The target is a hydrogenase maturation protease from Marinobacter: MSAMSNSFKSVRIIAIGNTDRGDDAVGPAVVQALQGRLPESVSAFEHNGEVAGLMDCMDGAEAVYLVDAAAMGLEPGSLRAFDASEKPLPSLGGAYSSHALGLSEAVELARALGVLPPVCRVFAVEAATFEAGEGLSAPVDAAIPKVTQALLDAIAQEDGNA

The starting binder is a 123-residue nanobody (VHH): QVQLQESGGGLVQAGGSLRLSCTTSGFISNIKAMSWFRQAPGEEREFVGAIILADDKTDYADSVKGRFTISRDNAKNTFYLQMNSLKTEDTAVYYCAALTRRRGGGGGYDLYWGQGTQVTVSS

The predicted pose of the binder on its target:
């Protein structure tokens, strides 16, 4: 975890993805766009999606906001938000995409153990491509400001409710 | 390190039953949960159910509730998935997975997977 070497804060944005695989870079791109815009109570960092490591990153948090590329059958760049704290995530298509998906598994195991954060939300961005070497597709790149704003809005809403 | 071996897969007609086994060895005292996942061709790997070792509490995906039961036999270090009222949509490779909690050094989790066993439900 090169970007976030300090101890995790109570509110965490976890961006799942791989910068080398097309739209799988959307999470890392969102983290980059958040630089300098987060409250001091919020950590944002990248993660490769491995199940046990994700559980480590979620353990002890008051709130976790996950960002991931998806293949949901929507128009590329579409954003969907899911409340994973109450019910299982739907299929996000990650098991057959270009990235190692462990998100659904990590959430379900954390829930079964009773260690899922009380706020756990997933922001899924419909990918156009997972092809290596291409960077973000135009529609996904164009979506980054709305994904970033949706995260900031969600965090502000939860902070106001505390 | 935990080693897992699934067995008991095979071909069964819809409406039938099958029991899968997951035998554990190695550093099994650190296991906190045993879980079953399945993956059909072209689909995401999906959670089926889990048993928490501290209290034997079980949890199941909605798609299998009432039909599948997880149990264990501590004398044999073996966990079972009893699958009843099987449907063609239950066709998949079934994996067991052991979730362990590392001791010392601030904790953390590890997840160990078996190699999978094929279940095929014919109509």

The site is largely helical. It combines a hydrophobic patch (target V51, A52, M55, L109, A112 and L113) with acidic residues (target D56, D59, E105 and E108) and a loop spanning target S91 to A95. The nanobody meets it with both framework and CDR residues. Numbering is sequential along each chain and follows no antibody scheme.

All structures and binding outcomes here are computed, not measured. Each trial edits the template, the best design so far, and is compared with it.

## Trial 1: I52Y/R101H

The I52Y/R101H variant is predicted to bind far less strongly than the template. In the template, I52 in CDR2 rests against target A112 and L113, and R101 in CDR3 forms a salt bridge with target D59. The variant cannot be placed reliably. Tyrosine may crowd the patch, and a shorter, mostly neutral histidine may lose the bridge, but the effects are not separated.

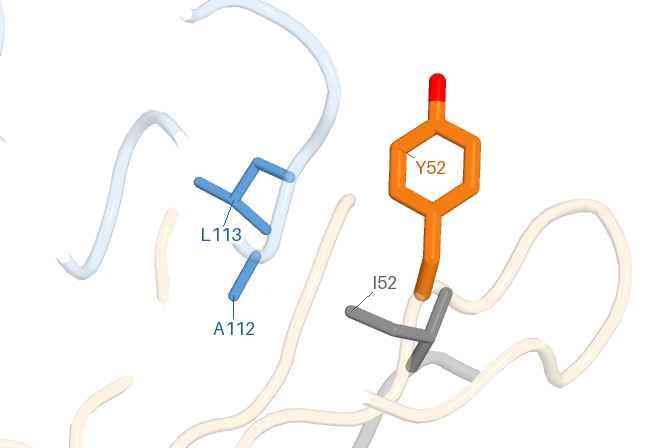
Binder edit I52Y beside target A112 and L113, with the old side chain gray, the new one orange and target residues blue. Throughout, dashed lines are the polar contacts of just the one model drawn; the text goes by what most predictions agree on, which may be fewer bonds.

## Trial 2: I52L

With I52L in place, the binder is expected to hold the target more loosely. No dependable pose remains to show the contacts with target A112 and L113. Leucine matches isoleucine in size and hydrophobicity but branches farther from the backbone, which suggests that shape matters here.

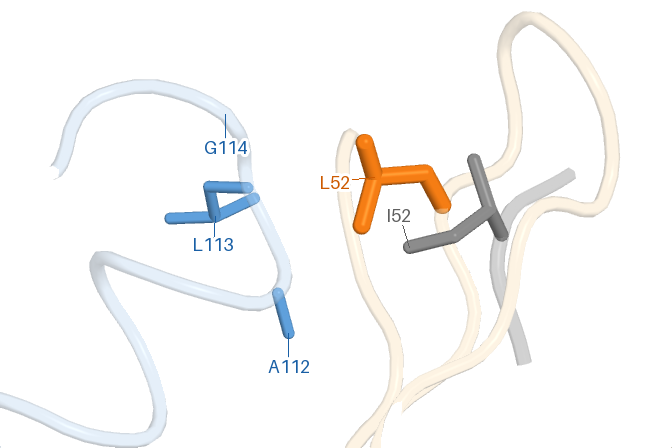
Binder edit I52L with target A112, L113 and G114.

## Trial 3: I52F/Y109A

The modelled complex bearing I52F/Y109A is likely far looser than the template's. Binder Y109 in CDR3 originally lies against target A52, M55 and L113 and makes a backbone hydrogen bond to target D56. The variant has no reliable placement. Alanine removes the ring that covers this patch, while phenylalanine adds bulk beside target A112 and L113, and either could be responsible.

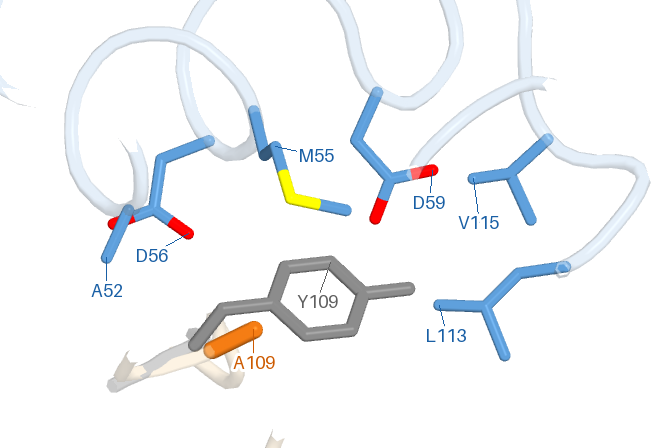
Binder edit Y109A, laid onto the template's pose, with target A52, M55, D56 and L113.

## Trial 4: G105P/G108L

In the G105P/G108L variant, the predicted interaction is strengthened. Binder G108 only grazes target D56, whereas L108 settles against it, and binder Y109 gains a hydrogen bond to target D59. Position 105 has no lasting target contact before or after. The added packing may help, as may a stiffer CDR3 with fewer glycines, so neither edit takes sole credit. Both enter the template.

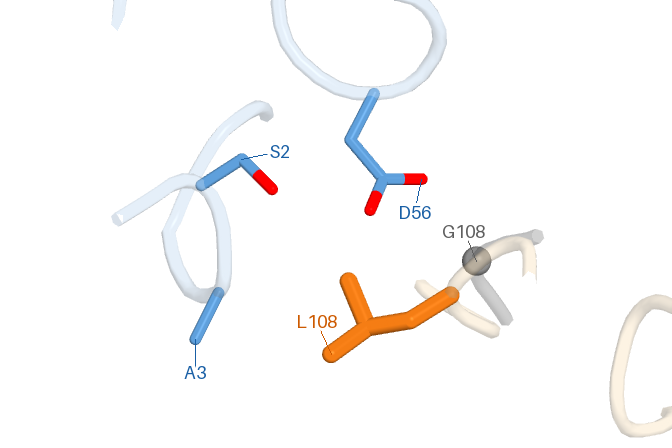
Binder edit G108L with target S2, A3 and D56.

## Trial 5: L108G/Y109W

For L108G/Y109W, computed binding worsens. Glycine gives up most of the contact with target D56. Binder W109 keeps much of the tyrosine's packing and its backbone hydrogen bond, and reaches target V115, but no longer engages target D59. The pose shifts, and binder E44 leaves target L101. Either the larger ring or the restored glycine may unsettle CDR3.

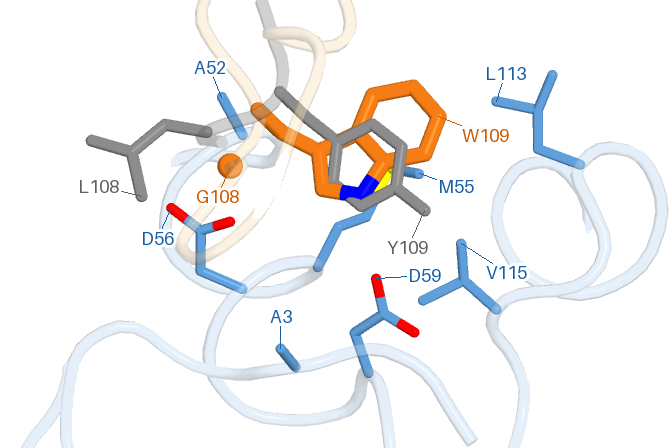
Binder edits L108G/Y109W with target A52, M55, D56, D59, L113 and V115.

## Trial 6: L99K/D110S

The L99K/D110S variant appears, in the prediction, to bind much less strongly than the template. Binder L99 in CDR3 originally contacts target M55 and L113, while D110 only skims target A52. No trustworthy pose emerges for the variant. Burying a lysine charge against hydrophobic side chains is a plausible cause, although D110S is not tested alone.

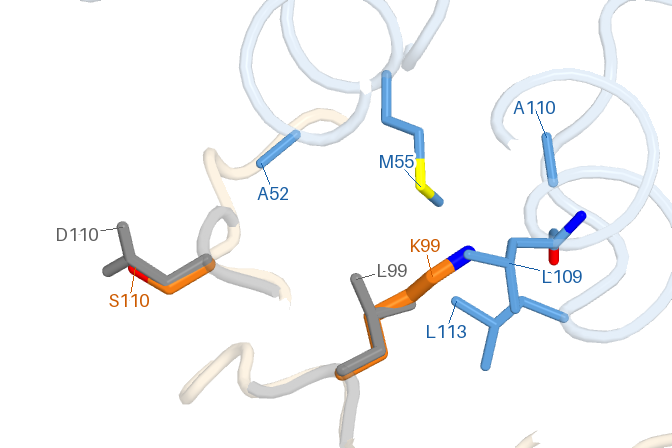
Binder edits L99K/D110S, laid onto the template's pose, with target A52, M55 and L113.

## Trial 7: I52V/L111K

Once it carries I52V/L111K, the binder is predicted to bind far more loosely. In the template, I52 meets target A112 and L113, and L111 in CDR3 sits against target V51 and L109. The variant's placement is uncertain. Valine removes only a methyl group, whereas lysine brings a charge to a nonpolar contact, but this trial alone cannot divide the effect.

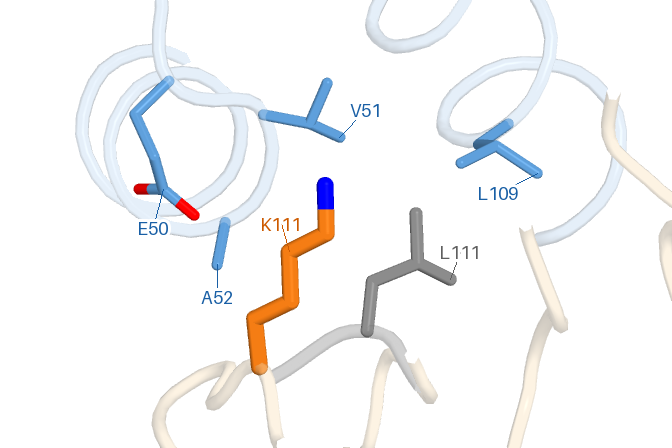
Binder edit L111K with target E50, V51, A52 and L109.

## Trial 8: I52V

With I52V alone, the modelled complex is likely tighter than the template's. V52 keeps the contact with target L113 but releases target A112, which the binder's own D59 in CDR2 now touches. Binder E44 loses contact with target L101.

Valine branches at the beta carbon, as isoleucine does and leucine does not, so a compact, beta-branched side chain seems to fit best. The result also points to L111K as the damaging edit in trial 7. I52V is carried forward.

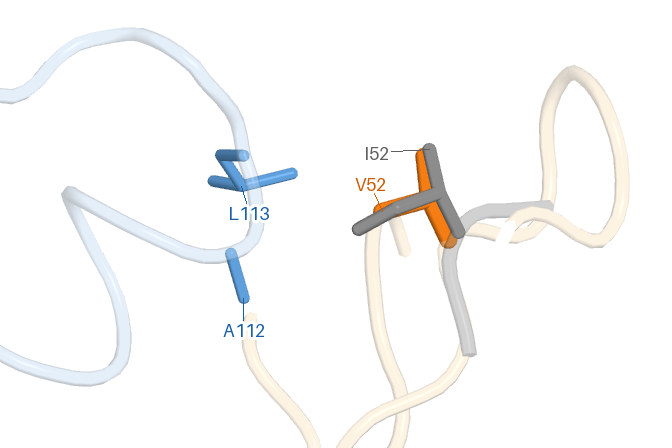
Binder edit I52V with target A112 and L113.

## Trial 9: S35D/R101S

In the S35D/R101S variant, the predicted interaction is greatly weakened. Binder S35 in CDR1 originally brushes target L109, and R101 pairs with target D59. The variant yields no credible pose. Aspartate places a negative charge near a hydrophobic residue on an already acidic site, and serine cannot form the salt bridge, so both edits may contribute.

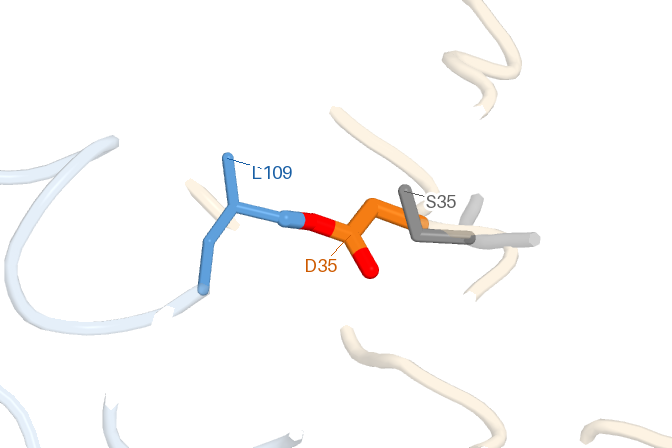
Binder edit S35D with target L109.

## Trial 10: R101T

For R101T, computed binding worsens. Threonine makes no persistent target contact, and the salt bridge to target D59 disappears. Binder L108 trades its packing against target D56 for a backbone hydrogen bond, and binder D59 leaves target A112. This single edit suggests that position 101 benefits from a long, positive side chain, consistent with the histidine and serine variants.

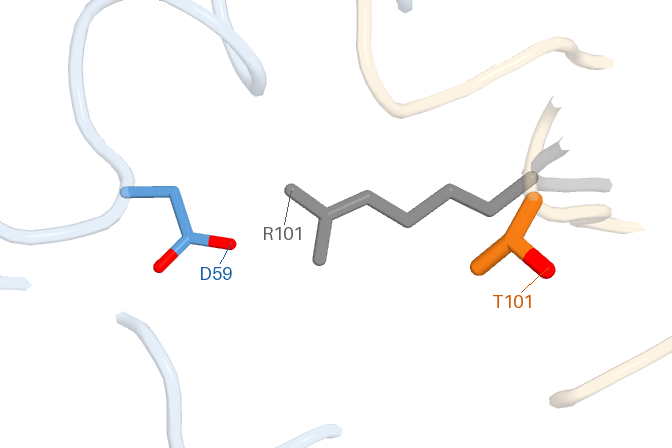
Binder edit R101T with target D59.

## Trial 11: L108F/Y109T

The L108F/Y109T variant is expected to bind far less strongly than the template. Before the edits, L108 lies against target D56, and Y109 spans target A52, M55, D56, D59 and L113. Afterwards, the binder has no well-defined position. Threonine is probably too small to cover the tyrosine's surface, though a poor fit of F108 cannot be excluded.

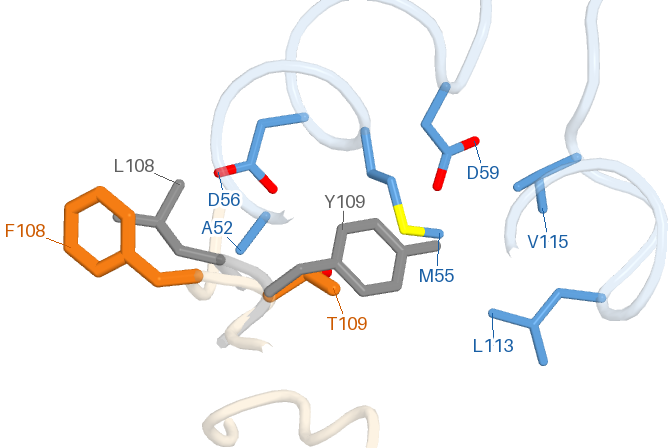
Binder edits L108F/Y109T, laid onto the template's pose, with target A52, M55, D56, D59 and L113.

## Trial 12: L108G/Y109W

With L108G/Y109W, now on the template containing V52, the binder is again predicted to bind more loosely. G108 scarcely reaches target D56. W109 retains target A52, M55, D56 and L113 but loses target D59, while binder D59 separates from target A112. The repeat suggests that the pair is costly with either isoleucine or valine at binder position 52.

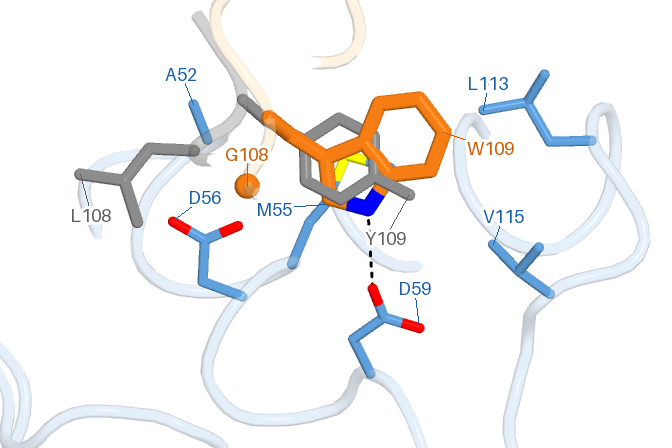
Binder edits L108G/Y109W with target A52, M55, D56, D59 and L113.

## Trial 13: L108K

The modelled complex bearing L108K is likely about as tight as the template's. Lysine lies against target D56 as leucine does, without forming a salt bridge, and binder Y109 loses its hydrogen bond to target D59. An aliphatic stretch of side chain may suffice at position 108, and that hydrogen bond appears dispensable here. The template keeps L108.

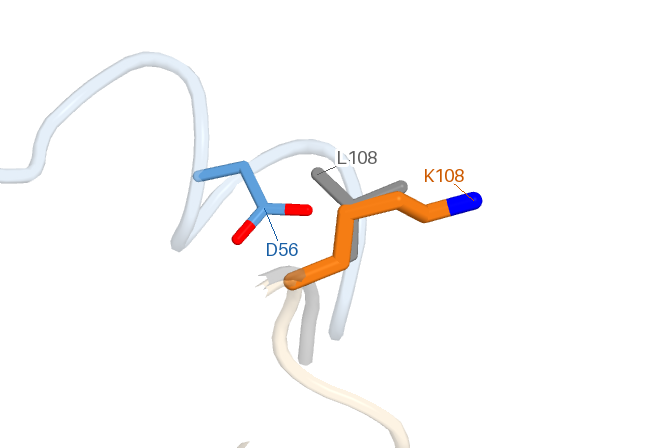
Binder edit L108K with target D56.

## Trial 14: I28T/A33L

In the I28T/A33L variant, the predicted interaction is strengthened. Both edits lie in CDR1. Binder A33 contacts target L113, and the longer leucine extends this to target A112. Position 28 has no stable target contact in either form. Fuller coverage of the hydrophobic patch is the likelier explanation, but neither edit is isolated. Both join the template.

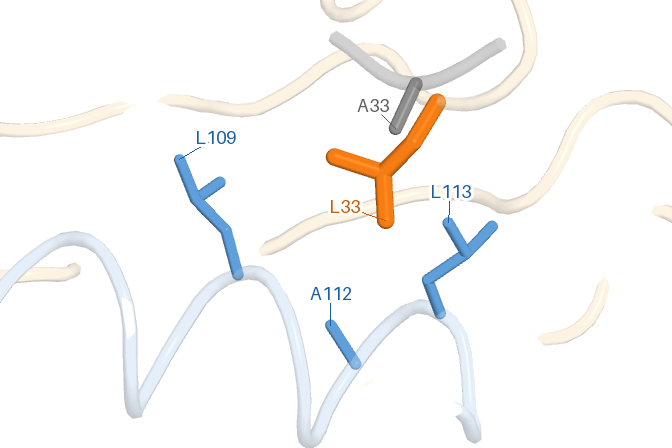
Binder edit A33L with target L109, A112 and L113.

## Trial 15: K32F/K57Y

For K32F/K57Y, computed binding worsens sharply. Binder K32 in CDR1 and K57 in CDR2 originally make only glancing contact with target L113 and A112, respectively, and the variant cannot be positioned with confidence. Such marginal contacts do not explain so large a loss.

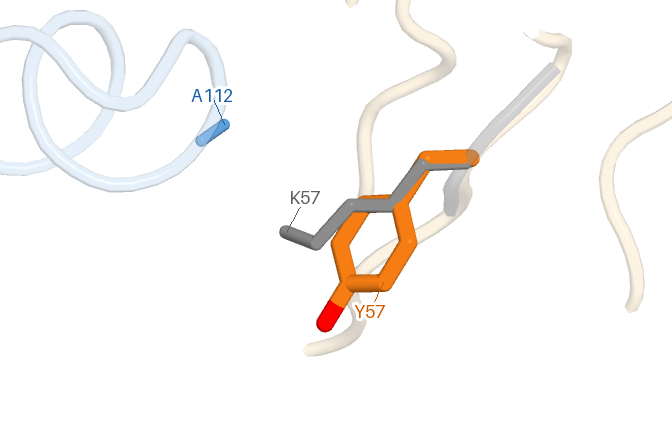
Binder edit K57Y, laid onto the template's pose, with target A112.

## Trial 16: L108I/Y109I

The L108I/Y109I variant is predicted to bind much less strongly than the template. No reliable pose replaces the contacts of L108 with target D56 and of Y109 with the surface around target M55. Both new residues are hydrophobic, so that property alone seems insufficient. The loss of the flat ring, or adjacent beta-branched residues straining CDR3, could account for the result.

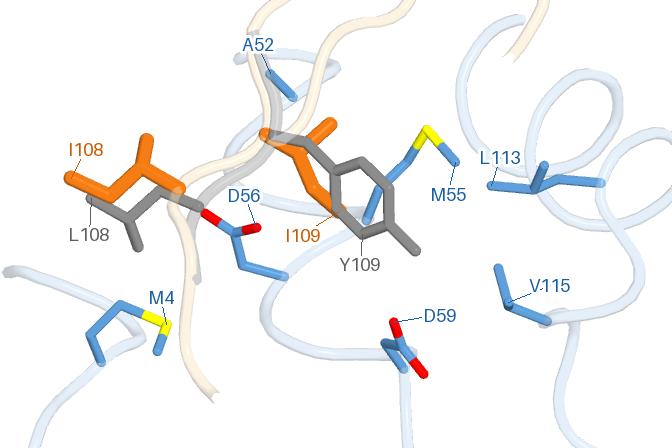
Binder edits L108I/Y109I, laid onto the template's pose, with target A52, M55, D56, D59 and L113.

## Trial 17: Y109R

With Y109R in place, the binder is expected to bind far more loosely. Arginine forms salt bridges with target D56 and D59, stays against target M55 and keeps the backbone hydrogen bond. However, it loses target A52 and L113, and the pose shifts. The new charge pairs apparently cannot replace the ring's hydrophobic packing. The template keeps Y109.

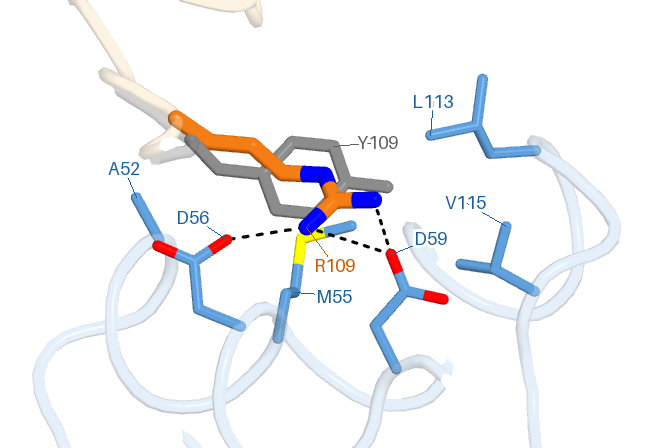
Binder edit Y109R with target A52, M55, D56, D59 and L113.

## Final design

The best design overall is the template from trial 14, which carries I28T/A33L/I52V/G105P/G108L. It is predicted to bind far more strongly than the start, and its interface is modelled with confidence.

Final sequence: QVQLQESGGGLVQAGGSLRLSCTTSGFTSNIKLMSWFRQAPGEEREFVGAIVLADDKTDYADSVKGRFTISRDNAKNTFYLQMNSLKTEDTAVYYCAALTRRRGPGGLYDLYWGQGTQVTVSS

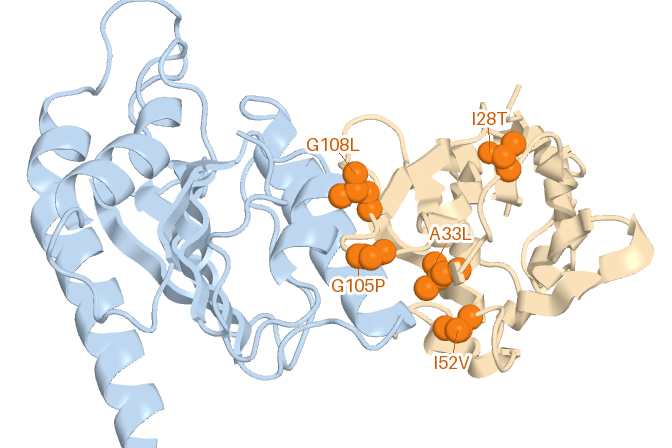
The whole final complex, with the target pale blue, the binder pale orange and side chains that differ from the start as orange spheres.

## What the target wants from a binder

The predictions favor close-fitting nonpolar side chains over the target's hydrophobic patch. Binder Y109 covers target A52, M55 and L113 while reaching the neighboring acids, and every variant that replaces it fares worse. Binder L99 and L111 extend this surface across target M55, V51 and L109. Near target A112 and L113, the favored combination is a compact valine at binder position 52 and leucine at 33, the latter tested only with I28T.

At the acidic edge, the predictions favor binder R101 opposite target D59. Leucine and lysine serve about equally at binder position 108, in a CDR3 that also carries P105. The framework supplies further contacts that no trial tests: F37 with target E105 and L109, F47 with target E108, R45 and W113 with target E105, and E44 with the target loop at S91, G93 and G94.

The predictions disfavor leucine at binder position 52, lysine at 111, removal of R101, and exchanging the Y109 ring for arginine, even though that adds salt bridges. On the weaker evidence of paired edits, they also disfavor aromatic residues at binder positions 32, 52 and 57, aspartate at 35 and lysine at 99.